Designing a minibinder for a Trm112p-like protein

The target, a Trm112p-like protein from Heterotrichida: MRLLTHNLLMCNLKTCAGQNFPLALQANEISEENTEFNLVLTQKMLGKLDWKAFHRVADSLGHTLPEELTPEDQNNDELMQRLHHLLFNIVVLSGTLTCQSCGRAYPIDKGIPNMLLEDSEEA

The starting binder, 65 residues long: NKKELEEILINELIATQELIKKHTAMAKYINSKKSKKSKKIRKKFNEIFKKLIREHDALIKLILQ

Computed backbone of the complex, before any changes:
Amino acid sequence: MRLLTHNLLMCNLKTCAGQNFPLALQANEISEENTEFNLVLTQKMLGKLDWKAFHRVADSLGHTLPEELTPEDQNNDELMQRLHHLLFNIVVLSGTLTCQSCGRAYPIDKGIPNMLLEDSEEA
Amino acid sequence: NKKELEEILINELIATQELIKKHTAMAKYINSKKSKKSKKIRKKFNEIFKKLIREHDALIKLILQ
């Protein structure tokens, strides 16, 4: 699971009445890919990102980011390189996504989050 | 036209992200159904989700190669 992907996921338990986004991440196994920095892709994806959720998950993995993005940050080459790395190079291979409202957990296995509830798991 | 190809791929990536968000939001409704028919639908819905995640990853790799 990429951190970009984490920003797209929410709790899907029917009885969850609270805030269903973002999910808390507990990463057990991380792979780091190595890709050439792409400014255009990074800037485009930042425009689609829920920054507060991304800042929280990055902080949980030990990465310090500005609490708010400014228009000037889009031209900060060092920050854009760090965001490229965090968005695209970090892959969570195994771990757990947990809803902070209802406590429902969703496993990550082989880099794929399982958001489906089995009948026995709905209880 | 390398820039045009990259823009097409980025737009396809954005579209795939919107589909993933839609599937995630709709999963709540799909998971609330408790029948043999709904169990088959839930499994197929999960297979579609996995394909979207794999497509998303493939587009990122294609843009970044």

The binder lays two helices across the target. Helix 1 runs from target L41 and M45 past L8 and M10 to N12. The connecting loop sits by the target's acidic tail, and helix 2 returns over target L116, M115 and L4 to H84 and F88.

All structures and outcomes here are computer predictions, with binding judged from a model's scoring of the interface and never measured. Each variant is made from the running best, initially the starting binder. Target residues are marked as such; all others are the binder's.

What happens when two isoleucines in helix 2 become leucines, in I53L/I60L?

Prediction: Computed binding holds level. Position 53 loosens its contact with target T5, while position 60 keeps target F88 and trades target R2 for L4. The different branching seems tolerated, but neither change is kept.

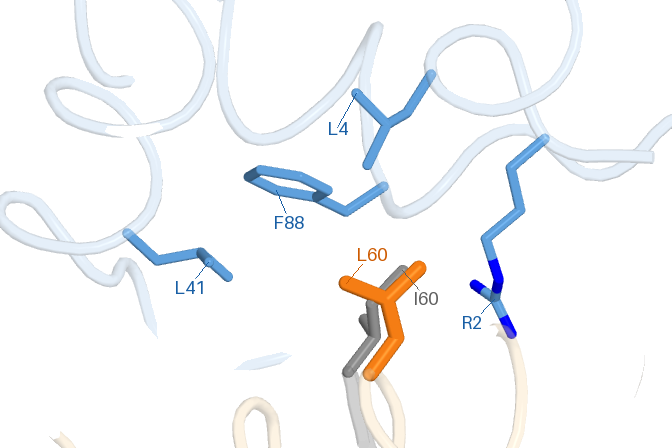
I60L beside target R2, L4, L41 and F88, with the old side chain gray, the new one orange and target residues blue. Throughout, dashed lines are the polar contacts of just the one model drawn; the text counts only contacts that most of the models share.

How does K21N/K28R, in helix 1, fare?

Prediction: It ranks alongside the running best. The shorter N21 hardly reaches target L8. R28 still lies against target N12 and adds target K14, but loses the lysine's hydrogen bond to the backbone of target C16. Gains and losses may cancel.

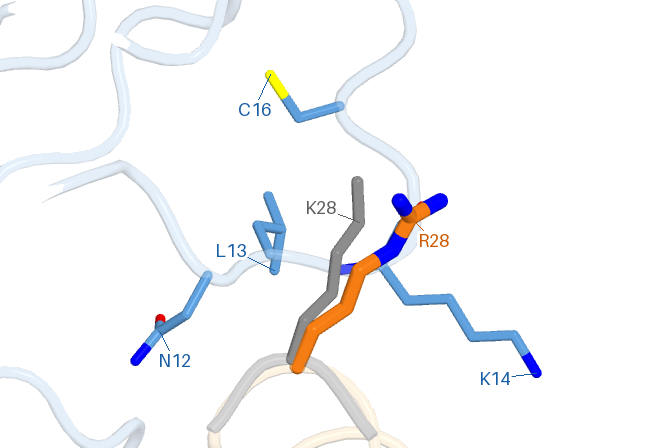
K28R with target N12, L13, K14 and C16.

What do a ring and an acid do for helix 1, in I10Y/Q17D?

Prediction: Computed binding goes down. Y10 meets target L41 and K44 as isoleucine does, and D17 keeps target L8 while adding a salt bridge to target K48. However, E6, L13 and I63 lose their contacts with target N38, M45 and L41, respectively, which may outweigh the new charge pairing.

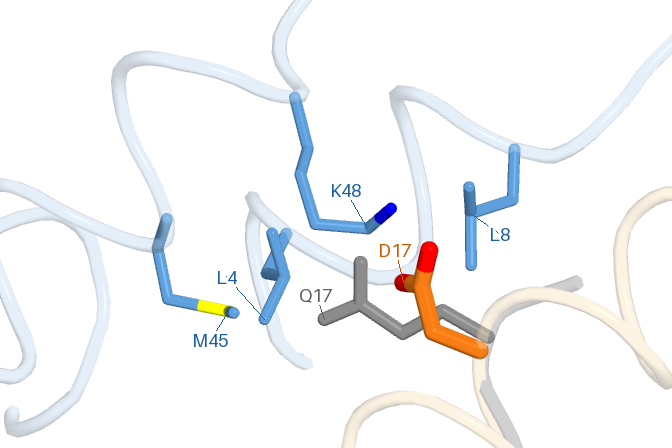
Q17D among target L4, L8, M45 and K48.

Suppose two polar residues turn hydrophobic, in K28I/S32L. What follows?

Prediction: Expected affinity is essentially unchanged. I28 gives up the hydrogen bond to target C16 and rests against target M10, N12 and A17. In the loop, L32 leaves target K14, and nearby N31 loses target L117, so packing is mostly redistributed.

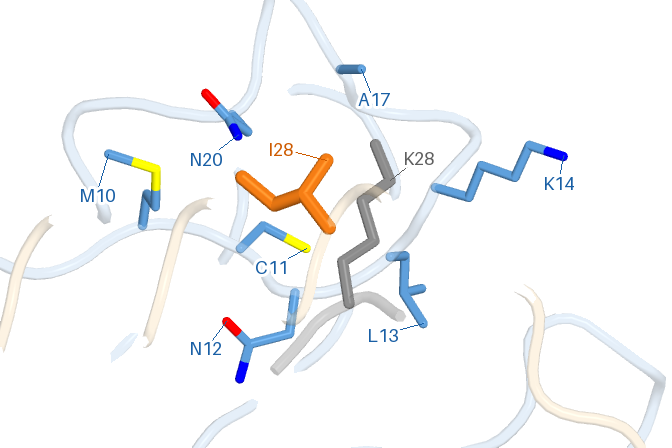
K28I near target M10, N12, K14 and A17.

Where does I53R/L64F, in helix 2, land?

Prediction: It comes out far behind. R53 leaves target T5 for M115 and a hydrogen bond to the backbone of target P113. F64 retains target T35, L41, H84 and F88 but loses target N38. Partly burying a charge or crowding in a rigid ring could be costly, though the contacts hardly explain so large a drop.

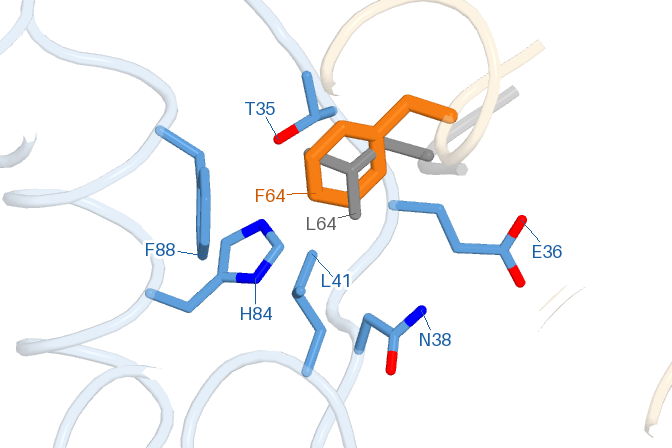
L64F amid target T35, N38, L41, H84 and F88.

And E7V/F49D, which removes one acid and adds another?

Prediction: The score shows no real difference. Position 7 has no lasting target contact either way. D49 gives up the phenylalanine's packing against target L9 and M115, but N46 and K50 pick up target N114, and K50 also target I112, perhaps compensating.

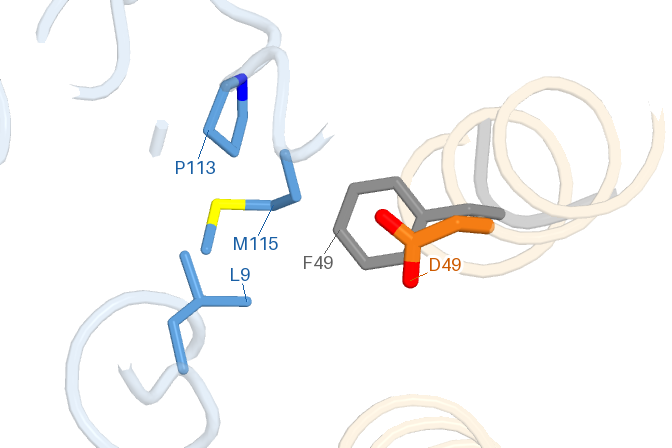
F49D facing target L9, P113 and M115.

What comes of K28I/K34R, spanning helix 1 and the loop?

Prediction: This variant ranks higher and becomes the running best. I28 trades the hydrogen bond to target C16 for contact with target K14, keeping target N12. R34 loses the lysine's salt bridge to target E122, while N46 and K50 gain target N114 and I112, respectively. An uncharged side chain may suit the neighborhood of target K14, but K28I brings no gain alongside S32L, so it cannot take sole credit.

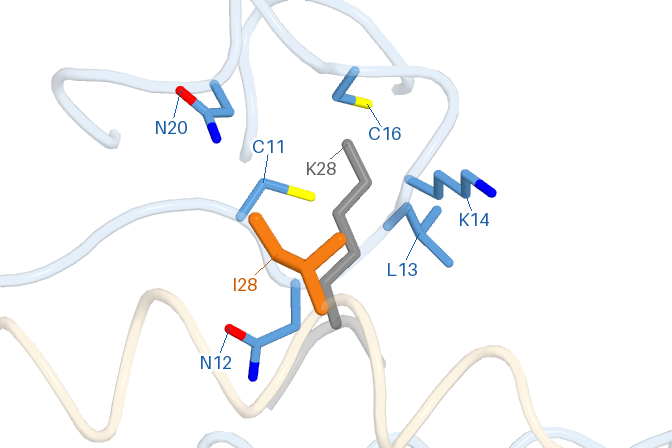
K28I beside target N12, K14 and C16.

With I28 carried forward, what does N11K/R34K do?

Prediction: Computed binding stays where it is. Position 11 remains off the interface, and K34 grazes target E122 much as R34 grazes target E121. Arginine at 34 thus seems inessential to the preceding gain, although it stays in the running best.

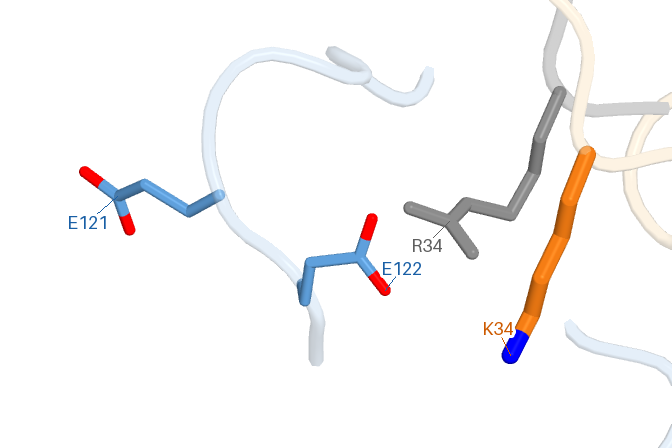
R34K near target E121 and E122.

How does helix 2 take R42P/I63M?

Prediction: The pair is expected to reduce affinity. Position 42 only brushes target L116 before and after, and M63 keeps the contact with target L41, though neighboring L64 loses target N38. Proline lacks the backbone hydrogen that helices use for bonding, so a disturbed helix is a plausible cause.

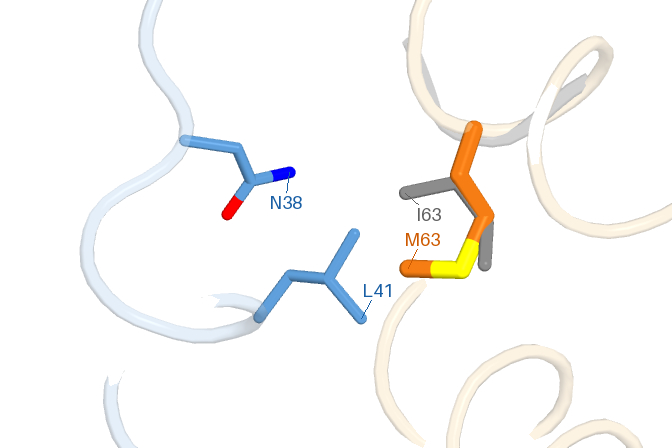
I63M with target N38 and L41.

What if two large side chains shrink, in R34L/F49A?

Prediction: The variant ties with the running best. Neither new residue holds a target contact, so the packing of position 49 against target L9 and M115 disappears, while I53 gains target P113. Again the phenylalanine looks dispensable.

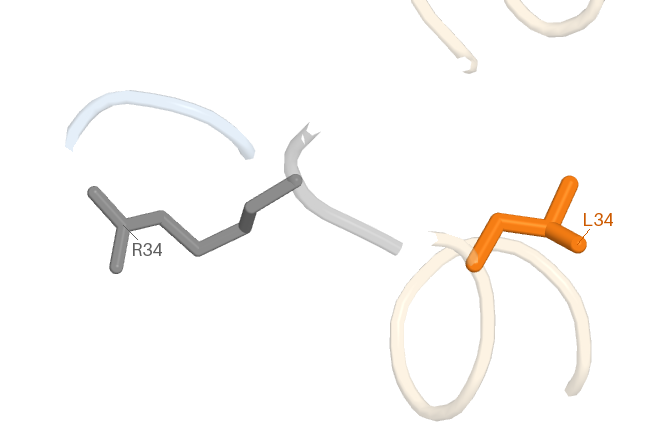
R34L, with the old binder overlaid on the new pose and no target residue near enough to draw.

What about a new phenylalanine on each helix, Q17F/I63F?

Prediction: It comes out neither ahead nor behind. F17 extends from target L8 to L4, M45 and K48, and F63 adds target N38 to L41. Meanwhile L13 loses target M45 and T24 loses target M10, so the rings may gain contact at other residues' expense.

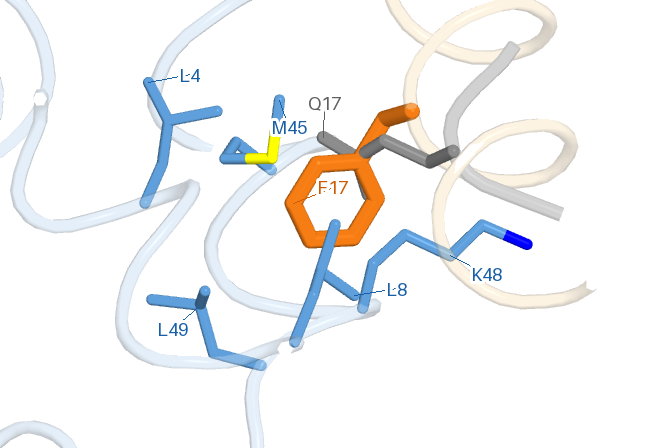
Q17F among target L4, L8, M45 and K48.

How do two polar replacements, I14T/F49N, compare?

Prediction: The ranking hardly moves. T14 keeps target K48 but loses target M45, and N49 leaves target L9 and only skims target M115. New contacts from K43, N46 and I53 along target P113 to L116 may make up the difference.

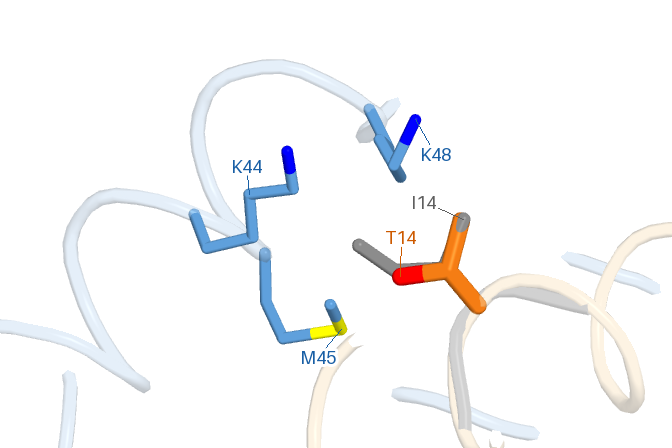
I14T beside target K44, M45 and K48.

What should we expect of R42G/F49L?

Prediction: Modelled affinity is much the same. G42 remains marginal to target L116, and L49 holds target M115 without target L9. Since the arginine can go here, the setback with R42P/I63M more likely reflects the proline or M63.

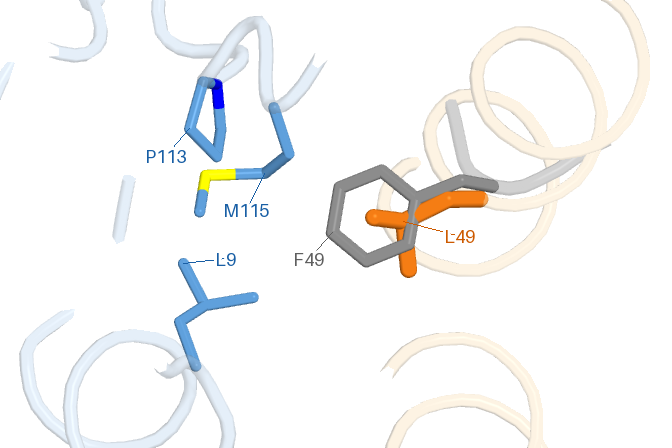
F49L facing target L9, P113 and M115.

What happens with valine in both helices, I10V/L64V?

Prediction: It draws level by the score. V10 preserves the contacts with target L41 and K44. V64 retains target T35 and F88 but no longer reaches target N38, L41 or H84, suggesting that this hollow need not be completely filled.

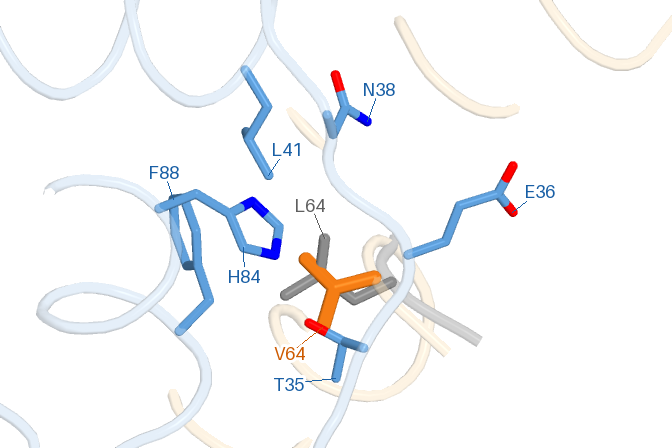
L64V amid target T35, L41, H84 and F88.

And two lysines, I10K/H56K?

Prediction: This variant is inferior by the score. K10 keeps target L41 but loses target K44, K56 exchanges packing against target L4 for a hydrogen bond to target T5, and I63 loses target L41. Positive charge probably suits these leucine-lined surfaces poorly, though neither change is tested alone.

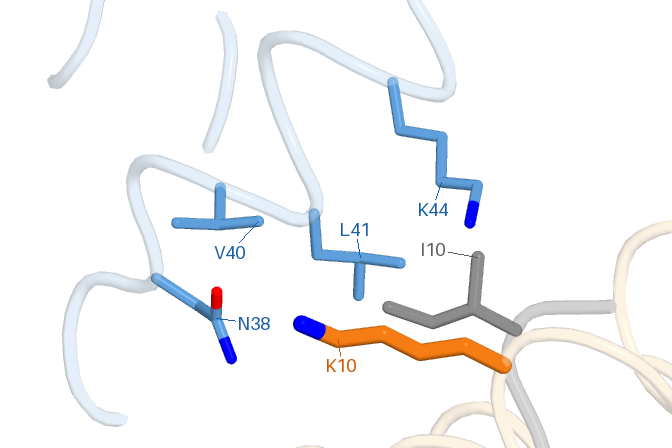
I10K with target N38, V40, L41 and K44.

Where does N31R/L64Y place?

Prediction: It ranks lower. R31 keeps target L117 and adds contacts including a salt bridge to target E121, but approaches the like charge of target R104. Y64 keeps the leucine's partners and hydrogen-bonds to target H84. Repulsion or ring bulk may outweigh these bonds; both variants with an aromatic residue at 64 fall behind.

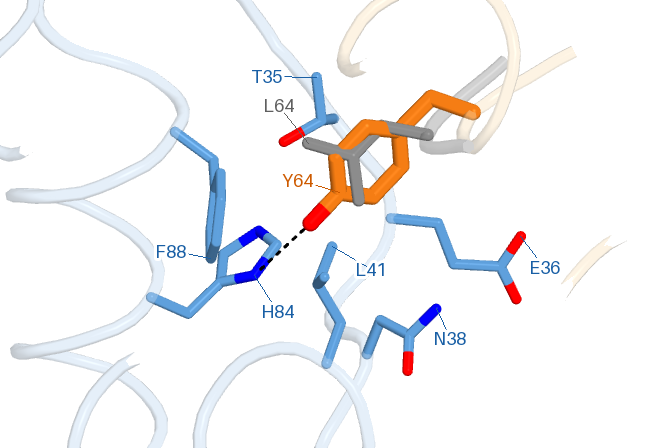
L64Y amid target T35, N38, L41, H84 and F88.

What is the effect of A27H/N46M?

Prediction: Computed binding is steady. H27 turns a glancing contact with target N12 into a hydrogen bond and reaches target M115. M46 lies along target N114 to L116 but forfeits the asparagine's hydrogen bonds there, apparently an even trade.

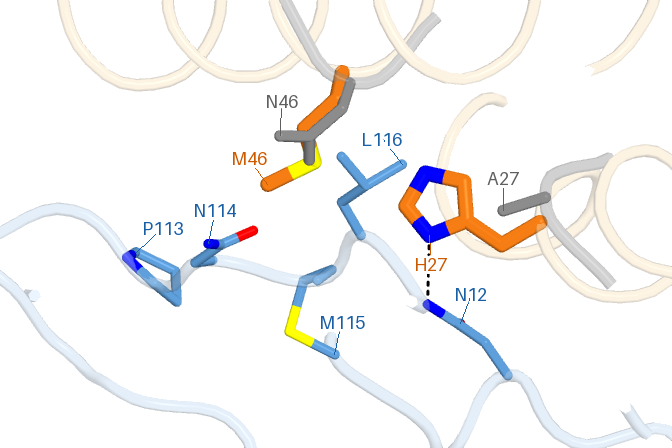
N46M and A27H with target N12, N114, M115 and L116.

How does the same region respond to T24W/N46I?

Prediction: The variant falls behind the running best. W24 reaches beyond target M10 to N12 and M115, while K21 loses target L8. I46 touches target M115 and L116 without the former hydrogen bonds. Because A27H/N46M sheds those bonds at no net cost, the tryptophan's bulk or the isoleucine's branching is a likelier cause.

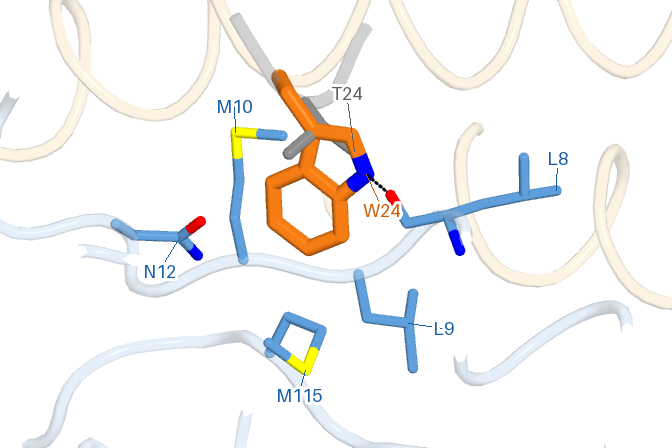
T24W among target L8, M10, N12 and M115.

What does T24M/K39R bring?

Prediction: Computed binding goes up, and both changes enter the running best. M24 adds target L9 and M115 to M10, plausibly because a flexible hydrophobic chain fits this patch. Where K39 only skims target E122, R39 forms a salt bridge with target D119, and R34 now hydrogen-bonds to the backbone of target E118 and S120. Either change, or both, could be responsible.

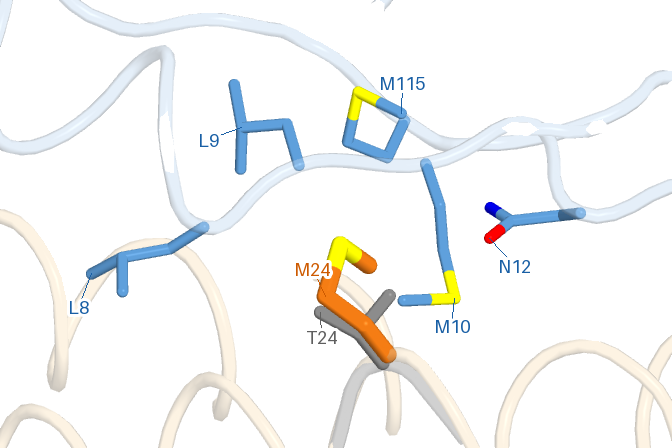
T24M among target L9, M10 and M115.

The best design overall carries T24M/K28I/K34R/K39R and is predicted to bind better than the start: NKKELEEILINELIATQELIKKHMAMAIYINSKRSKKSRKIRKKFNEIFKKLIREHDALIKLILQ

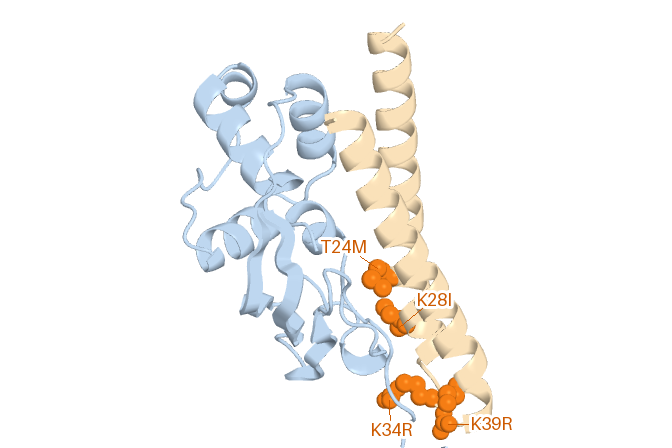
The whole final complex, target pale blue and binder pale orange, with side chains that differ from the start as orange spheres.

So what does this target want from a binder? The predictions favor a largely hydrophobic face: I10, L13, I14 and I63 against target L41 and M45, I20 against target L8, H56 against target L4, and I60 and L64 against target F88. Position 64 appears to prefer an aliphatic residue, either leucine or valine. Position 49, despite its contacts, accepts small, polar and acidic replacements.

Nearer the loop, the predictions favor a flexible hydrophobic residue at 24, between target L9, M10 and M115, isoleucine at 28 beside target N12 and K14, and arginine at 39 facing target D119. R34 also engages the target's tail in the final model.

They disfavor variants with aromatic rings at 64, arginine at 31 or 53, proline in helix 2, lysines at 10 and 56, or the pairs I10Y/Q17D and T24W/N46I. Because changes come in pairs, each single-residue lesson is an inference. An added salt bridge or hydrogen bond does not by itself ensure better predicted binding, so weigh it against the packing and charges around it.